Mutations in a minibinder against a bacterial PhoU domain-containing protein

A lone tryptophan, next to last in the chain, marks one end of the site on this bacterial PhoU domain-containing protein, a largely helical surface of hydrophobic side chains interspersed with charges. All structures and binding effects described here come from prediction rather than measurement.

Target sequence: MYHLLNELFEGVYQGLEMAVCAVRENNQTVAQEVVAMKEEVNRRTQAELERQSHSLAQGDGARLDVLNAEFELTDKLKRIYSLSKRIAKYWL

Starting binder sequence: MNKKEFEEFLKTADIILKKVKRARKMLRELIKEVEKKGISEKIKAEVIELAENLIEVYGEYRENMLELIELEEEGVLS

The two are predicted to dock like this:
């Protein structure tokens, strides 16, 4: 249901928060932790995309607007992590 | 969805929206610090883009949650 999308959000939010910390504190250790989150963020992203793909394959057109919004959210969240990672990598 | 699950859904949605607002505030403050310290224009641009993406996430997440609430109240969710 929504918990996979929310788990992806929590991981991305943590990465963003740590990237902000890395810049503010000039903290290389925190920056490395943001980069290290890549595999977990990818795992949560893939799990959510697979959930969305399964829902689409069930052919429920009545919920297409919700599914499209969830896809766009997933894309934006992945972008937010990518930006957070690039910001953090600047300090490495 | 049963009543307990719906209440947990509402609590989770509220927490996430508050976290998005908090993140946007952190980024606005970070932009000011980046400008004040004269840190790379590349970092500044990326922090601004990050803030722009959070605005979109806030709106999209909020509207999706409101739609799901409406569907649940109508008994359409399965």
């Amino acid at each position: 249901m929504y918990h996979l999308l929310n788990e992806l959000f929590e991981g991305v939010y943590q990465g963003l928060e740590m990237a902000v910390c890395a810049v503010r504190e000039n903290n290389q250790t925190v920056a490395q932790e943001v980069v290290a989150m890549k595999e977990e963020v990818n795992r949560r992203t893939q799990a959510e995309l697979e959930r969305q793909s399964h829902s689409l394959a069930q052919g429920d057109g009545a919920r297409l607007d919700v599914l499209n919004a969830e896809f766009e959210l997933t894309d934006k969240l992945k972008r937010i992590y990518s930006l957070s990672k690039r910001i953090a990598k600047y300090w490495l | 969805m049963n009543k307990k699950e719906f209440e947990e859904f509402l609590k989770t949605a509220d927490i996430i929206l508050k976290k998005v607002k908090r993140a946007r505030k952190m980024l606005r403050e970070l932009i000011k610090e980046v400008e004040k310290k004269g840190i790379s224009e590349k970092i500044k641009a990326e922090v601004i883009e990050l803030a722009e993406n959070l605005i979109e996430v806030y709106g999209e997440y909020r509207e999706n949650m409101l739609e799901l609430i409406e569907l649940e109240e109508e008994g359409v969710l399965s």

The binder is a 78-residue minibinder with two helices joined by a loop. Helix 1 runs along target N6, F9, Y13, L16, V20 and R24, the loop meets target Y90 and W91, and helix 2 returns past target I87, L83, I80, L73 and V66. Every mutation is in the binder, and each step modifies the running best, initially the starting design.

Step 1. For the A23→I + L54→I + E67→L variant, predicted binding is about unchanged. In helix 1, I23 keeps alanine's contacts with target Y13 and L16 and also reaches F9. In helix 2, I54 retains target I80 but loses L16, while L67 removes a negative charge near target D65 and gives up packing on V66. The pose shifts, and gains and losses may cancel. The starting design remains the running best.

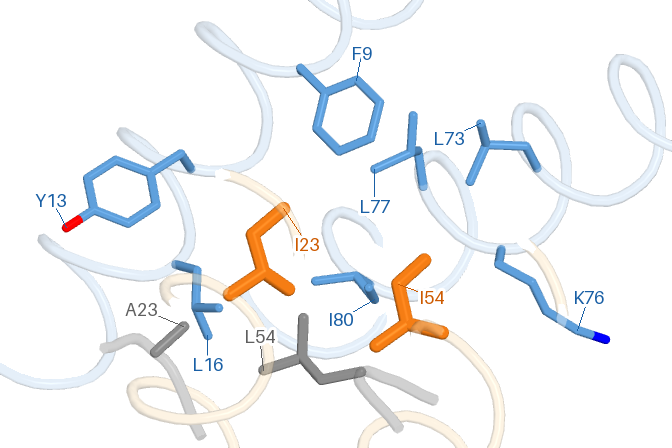
A23→I and L54→I near target F9, Y13, L16 and I80, with old side chains in gray, new ones in orange and target residues in blue. Each close-up shows one of several predicted models, with close polar atoms joined by dashes; only those that persist from model to model count as bonds in the text.

Step 2. The predicted outcome of I16→M + E56→W + E67→L is a loss of binding. M16 in helix 1 keeps target F9 but exchanges N6 for E10. W56 in helix 2 lies against target E72 and K76, yet cannot form glutamate's salt bridge to K76. L67 stays on target V66. Losing the ion pair or the branched side chain at 16 could account for the decline, and the set is dropped.

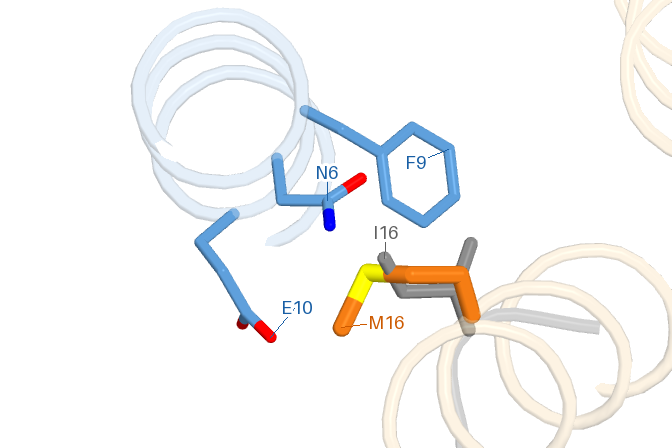
I16→M beside target N6, F9 and E10.

Step 3. As far as binding goes, I16→V + N64→S + L71→G is predicted to be strongly detrimental. The shorter V16 touches target F9 but no longer N6. In helix 2, S64 moves from target A69 to D65 and V66, and G71 loses leucine's marginal contact with V66. All these side chains shrink, and glycine tends to destabilize helices, which may explain the shifted pose. None is kept.

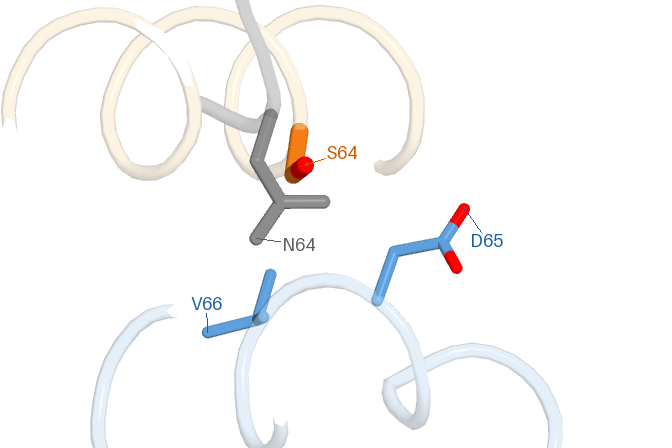
N64→S near target D65 and V66, with the old binder laid onto the new pose.

Step 4. With M26→K + L71→M + S78→P, predicted affinity declines from the running best. K26 in helix 1 packs against target E17, as methionine does, and adds V20, but forms no salt bridge. Neither M71 nor the terminal P78 engages the target steadily. Binder R22 loses its salt bridge to target E17, and binder L68 leaves target Y2. The contacts point to no single cause, and the variant is discarded.

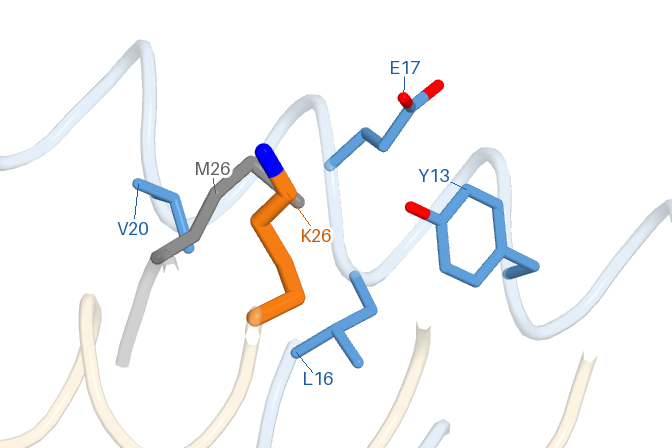
M26→K among target Y13, L16, E17 and V20.

Step 5. The complex bearing K19→M + L30→N + L50→Y is predicted to be much looser than that of the running best. M19 retains target Y13 but loses F9 and lysine's salt bridge to E10. Polar N30 abandons the leucine contacts with target V20, V23 and R24. Y50 in helix 2 leaves the hydrophobic patch of target L16, I80 and L83 for K76 and R79. The pose shifts, plausibly because both helices lose aliphatic anchors, and the set is rejected.

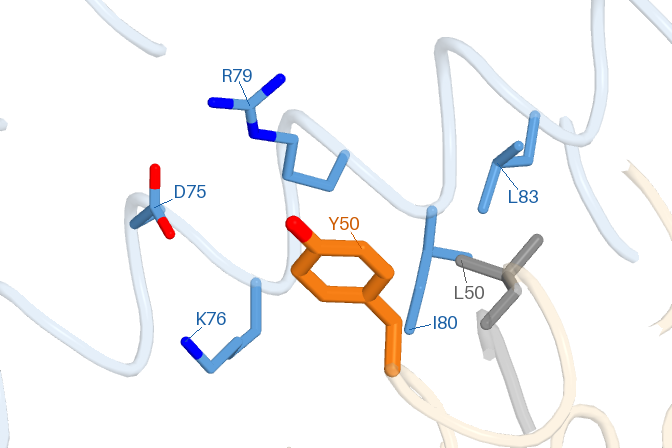
L50→Y near target K76, R79, I80 and L83, with the old binder laid onto the new pose.

Step 6. For the S40→L + L68→I variant, predicted binding deteriorates sharply. Serine in the loop rests against target Y90, whereas L40 has no lasting contact, and neighboring binder I39 loses target W91. At the far end of helix 2, I68 keeps target V66 but trades Y2 for R63, and binder Y61 loses its hydrogen bond to target N6. Both ends of the interface are disturbed, so either mutation could be responsible. Neither is retained.

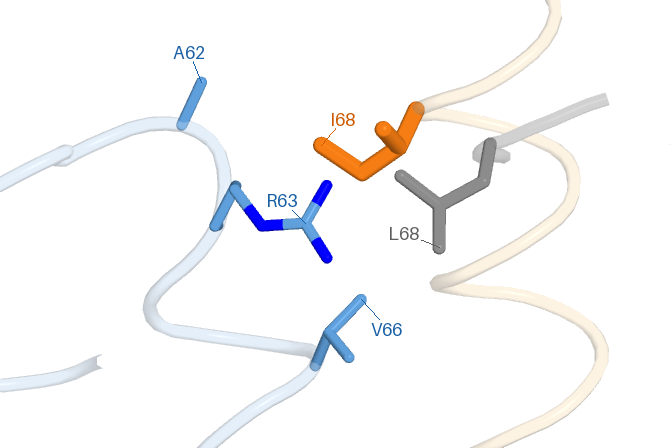
L68→I beside target R63 and V66, with the old binder laid onto the new pose.

Step 7. The expected outcome of L30→I + L77→K is a large loss of binding. I30 still meets target V20 and V23 but not R24, and the pose shifts. In the binder's tail, L77 only grazes target Y2 and R63, and K77 has no stable partner. Since position 30 is far more engaged, isoleucine's different branching is the likelier cause, though it is not tested alone. The running best stands.

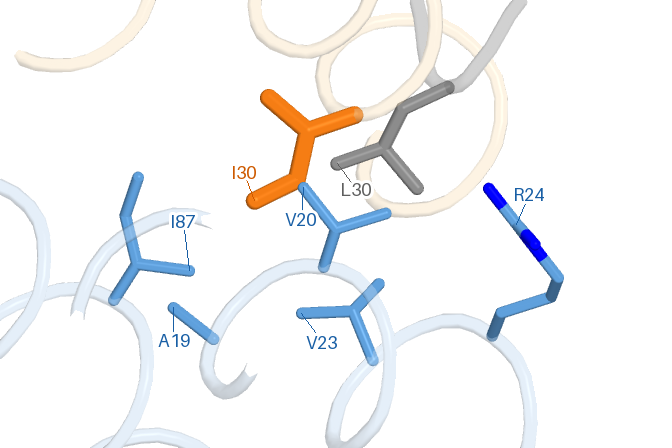
L30→I facing target V20, V23 and R24.

Step 8. In terms of predicted binding, K19→L + M26→S + S78→Y is highly detrimental. L19 keeps target F9 but loses Y13 and the salt bridge to E10. S26 touches target L16 and hydrogen-bonds to E17, while position 78 remains unengaged. The pose shifts and the set is dropped. Together with step 5, this suggests that lysine suits position 19 by laying its chain along the aromatic rings while its charge pairs with target E10.

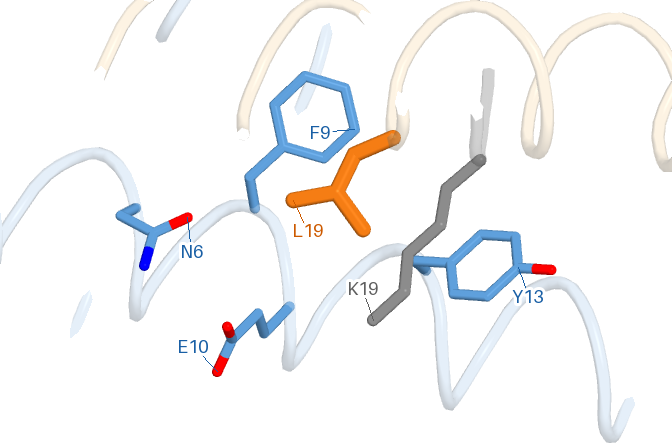
K19→L beside target F9, E10 and Y13.

Step 9. With R22→F + A23→L + V34→A, modelled affinity falls far below the running best. These all lie in helix 1. F22 replaces a salt bridge to target E17 with packing on Y13, L23 extends alanine's contacts to target F9 and I80, and position 34 stays marginal to target V23. The pose shifts, and binder E49 loses its salt bridge to target R79. The added bulk may displace the helices, and none of it is kept.

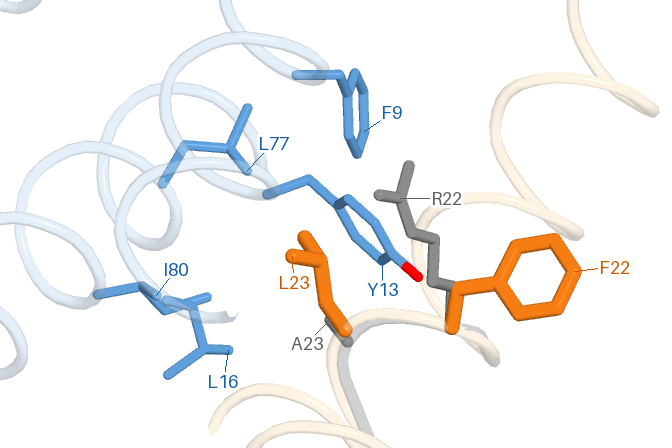
A23→L and R22→F near target F9, Y13, L16 and I80, with the old binder laid onto the new pose.

Step 10. The complex bearing F9→M + M26→E + K37→R is likely tighter than that of the running best. At the end of helix 1, lysine scarcely reaches target R24, but R37 hydrogen-bonds to target N26 and the backbone of V23, as a guanidinium group with several donors can. M9 preserves the contact with target Y2. E26 brings a like charge near target E17, and binder R22 loses its salt bridge there. The new hydrogen bonds plausibly outweigh these costs, though no variant isolates them. This design becomes the running best.

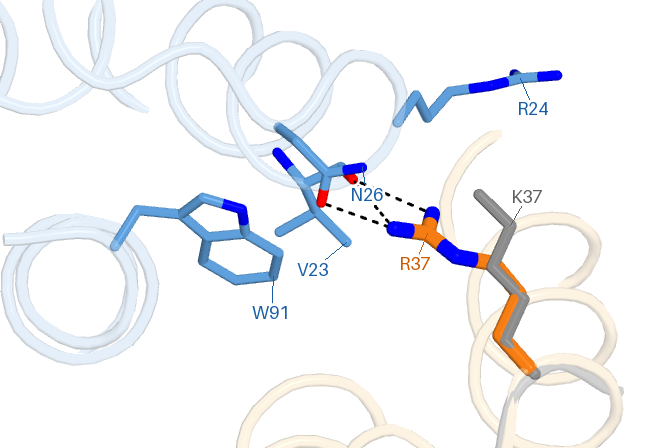
K37→R near target V23, R24, N26 and W91.

Step 11. For the E26→N + I39→V + E46→Y variant, binding probably stays about the same. N26 removes the like charge near target E17 and only brushes R24. V39 in the loop keeps target W91. Y46 in helix 2 gives up the salt bridge to target R86 but packs along L83, R86 and I87. Relieved repulsion and broader packing may offset the lost ion pair. The step 10 design is retained.

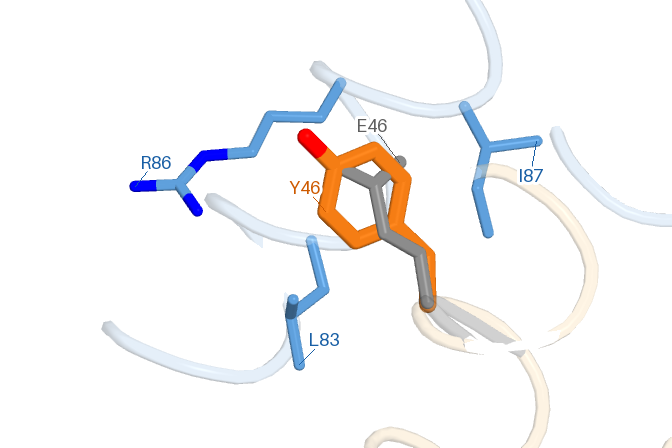
E46→Y against target L83, R86 and I87.

Step 12. The predicted outcome of L30→M + E33→N + S40→G is a major loss of binding. M30 holds target V20 and V23 but misses R24, and neutral N33 forfeits the salt bridge to that same arginine. G40 loses serine's light contact with target Y90. Binder R37 also loses its hydrogen bond to the target V23 backbone. The end of helix 1 appears to come loose, and the variant is set aside.

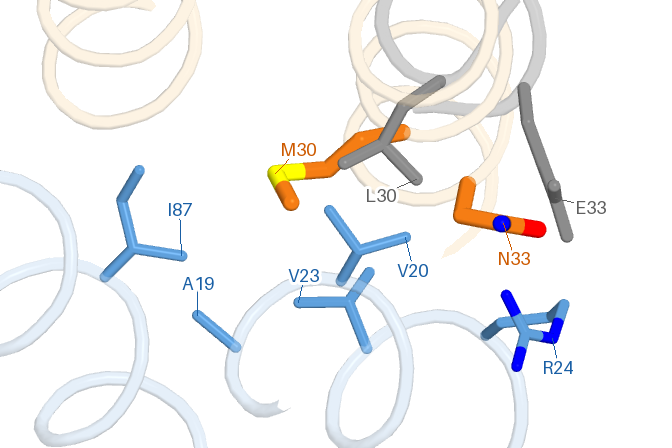
L30→M and E33→N facing target V20, V23 and R24.

Step 13. As far as binding goes, E33→L + S40→T + L50→F is expected to be severely detrimental. L33 cannot pair with target R24, T40 leaves target Y90, and F50 loses leucine's packing on target L16, I80 and L83. In the shifted pose, none of the new side chains contacts the target consistently. As in step 5, an aromatic ring may be too bulky at position 50. The set is rejected.

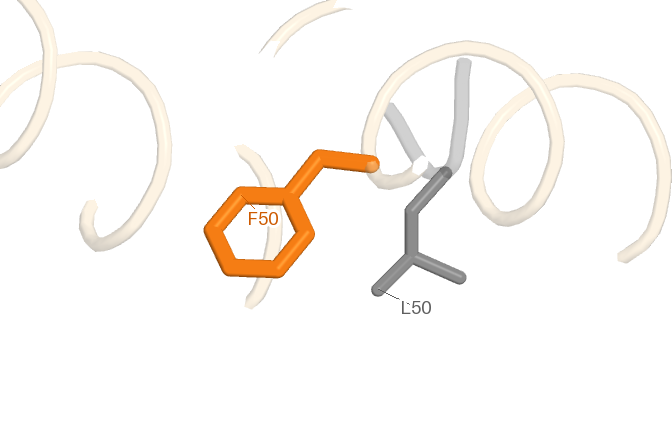
L50→F with the old binder laid onto the new pose and no target residue near enough to be drawn.

Step 14. With I43→F + E46→Y + L54→K, predicted affinity drops steeply from the running best. No reliable pose emerges, so the new contacts are unknown. In the running best, these helix 2 positions contact target Y90, R86 and I87, and L16 and I80, respectively. Y46 is tolerated in step 11, which casts suspicion on the bulk of F43 or on the charge that K54 brings to a hydrophobic patch. Nothing is carried forward.

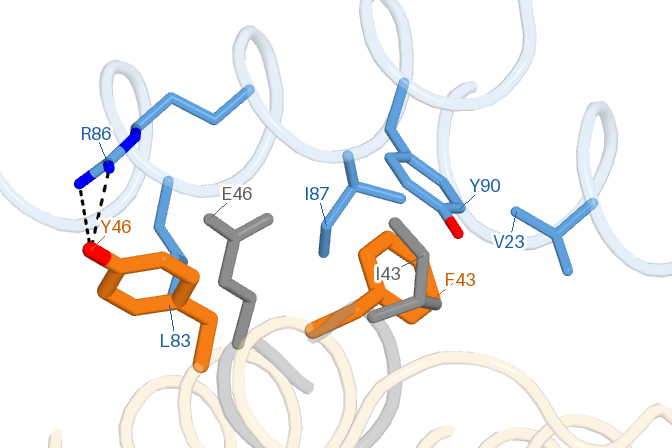
E46→Y and I43→F near target L83, R86, I87 and Y90.

Step 15. The complex bearing E60→N + N64→L is predicted to be tighter than that of the running best. In helix 2, N60 removes a negative charge beside target E72 and packs on L73. Where asparagine at 64 touches only target A69, leucine also reaches Y2, V66 and E70. Less repulsion and fuller hydrophobic coverage both suit this acidic, partly nonpolar stretch, although their shares cannot be separated. Both mutations enter the running best.

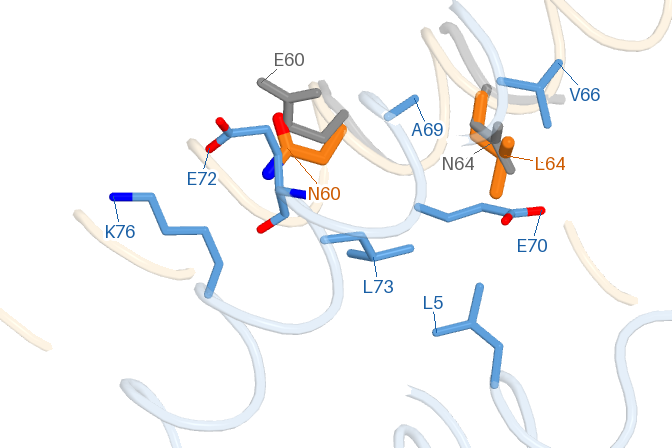
N64→L and E60→N near target V66, A69, E70, E72 and L73.

Step 16. For the L50→I + E56→P + E67→L variant, binding probably improves. I50 keeps leucine's contacts with target L16, I80 and L83, and P56 still touches target K76. L67 replaces a like charge near target D65 with packing on D65 and V66. That relief may help, but the same mutation accompanies no gain in steps 1 and 2. Proline usually strains a helix, and the contacts do not explain its tolerance here. The whole set is carried forward.

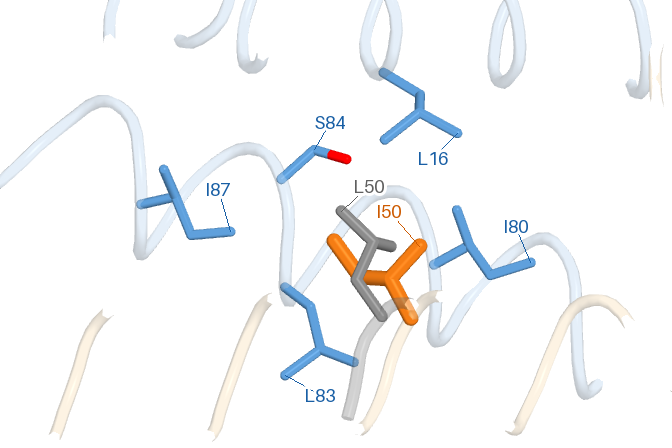
L50→I against target L16, I80 and L83.

Step 17. The computed outcome of I39→V + E46→D + L64→Y is no real change in binding. Y64 keeps leucine's partners, adds target L5 and L73, and hydrogen-bonds to E70. D46 preserves the salt bridge to target R86. V39, however, loses the packing and backbone hydrogen bond to target Y90 and hardly meets W91. A gain at one end may balance a loss at the other, and the step 16 design stays.

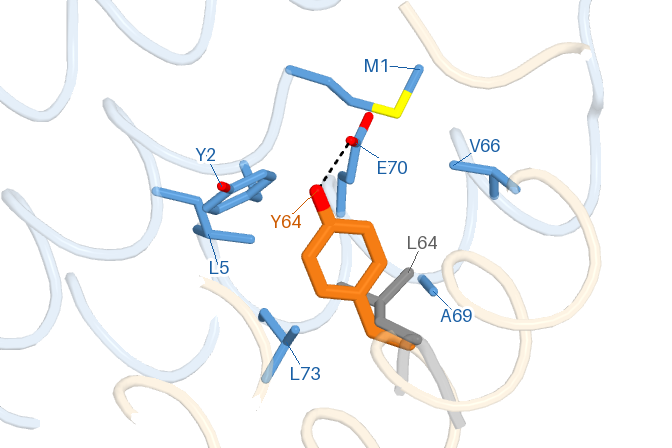
L64→Y among target Y2, L5, V66, A69, E70 and L73.

Step 18. For predicted binding, E26→V + E49→W + L64→Y is strongly detrimental. The complex cannot be placed with confidence, so no new contacts can be assigned. V26 removes the charge near target E17, while W49 replaces a helix 2 glutamate that pairs with target R79 and packs on L83. Because Y64 is tolerated in step 17 and a neutral residue at 26 in step 11, W49 is the leading suspect, although valine itself may fit poorly. The set is dropped.

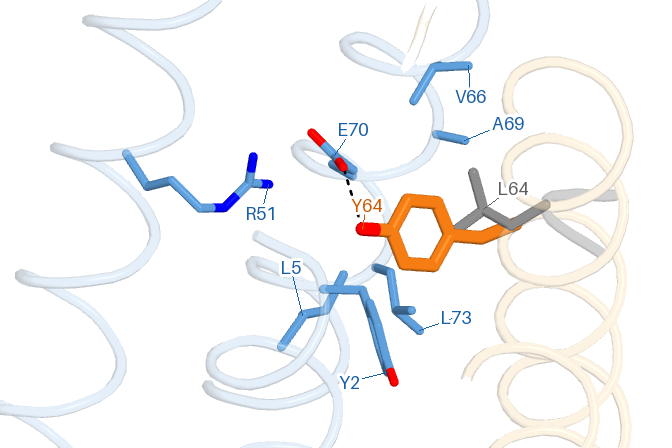
L64→Y near target Y2, V66, A69, E70 and L73.

Step 19. With E26→R + N60→L, predicted affinity shows no real departure from the running best. R26 turns repulsion from target E17 into a salt bridge but brings a positive charge near target R24. L60 keeps the packing on target A69, E72 and L73 while losing the hydrogen bond that N60 makes to E72 in the running best. These exchanges appear to balance, and neither mutation is adopted.

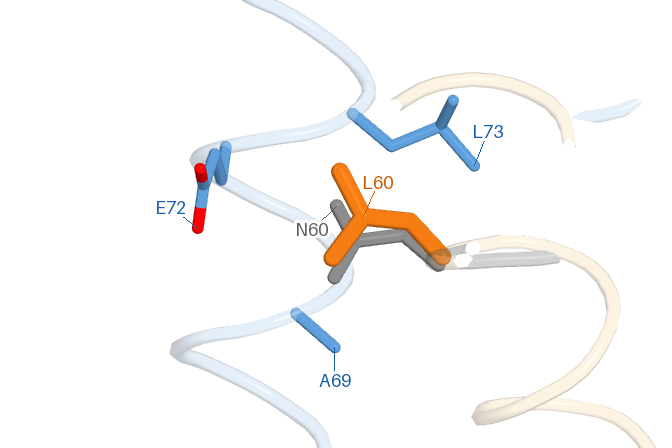
N60→L beside target A69, E72 and L73.

The best design overall is that of step 16, carrying F9→M + M26→E + K37→R + L50→I + E56→P + E60→N + N64→L + E67→L. It is predicted to bind far better than the starting design, with a confidently modelled interface.

Final binder sequence: MNKKEFEEMLKTADIILKKVKRARKELRELIKEVEKRGISEKIKAEVIEIAENLIPVYGNYRELMLLLIELEEEGVLS

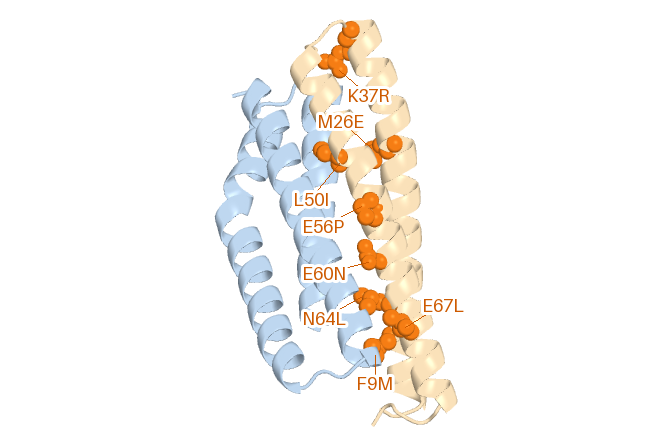
The whole final complex, with the target in pale blue, the binder in pale orange and side chains that differ from the start as orange spheres.

For this target, the predictions favor an aliphatic center with polar anchors around it, though every position is judged from combined mutations. The center calls for leucine or isoleucine at binder position 50, against target L16, I80 and L83, with similar side chains at 43 and 54. It also calls for binder L30 on target V20, V23 and R24, and binder I16 on target N6 and F9. The favored ion pairs join binder K19, E33 and E49 to target E10, R24 and R79, respectively. Near the loop, binder R37 supplies hydrogen bonds to target V23 and N26, and binder I39 and S40 cover target Y90 and W91.

Toward the end of helix 2, the models prefer uncharged residues opposite target D65 and E72, leucine or tyrosine at binder position 64, and binder Y61 against target L5, F9 and L73. Position 26, between opposite target charges, shows no clear charge preference. The predictions argue against aromatic rings at binder position 50, a lysine in place of binder L54, replacing binder L30 or S40, and trading the peripheral salt bridges at 19, 33 and 49 for hydrophobic side chains.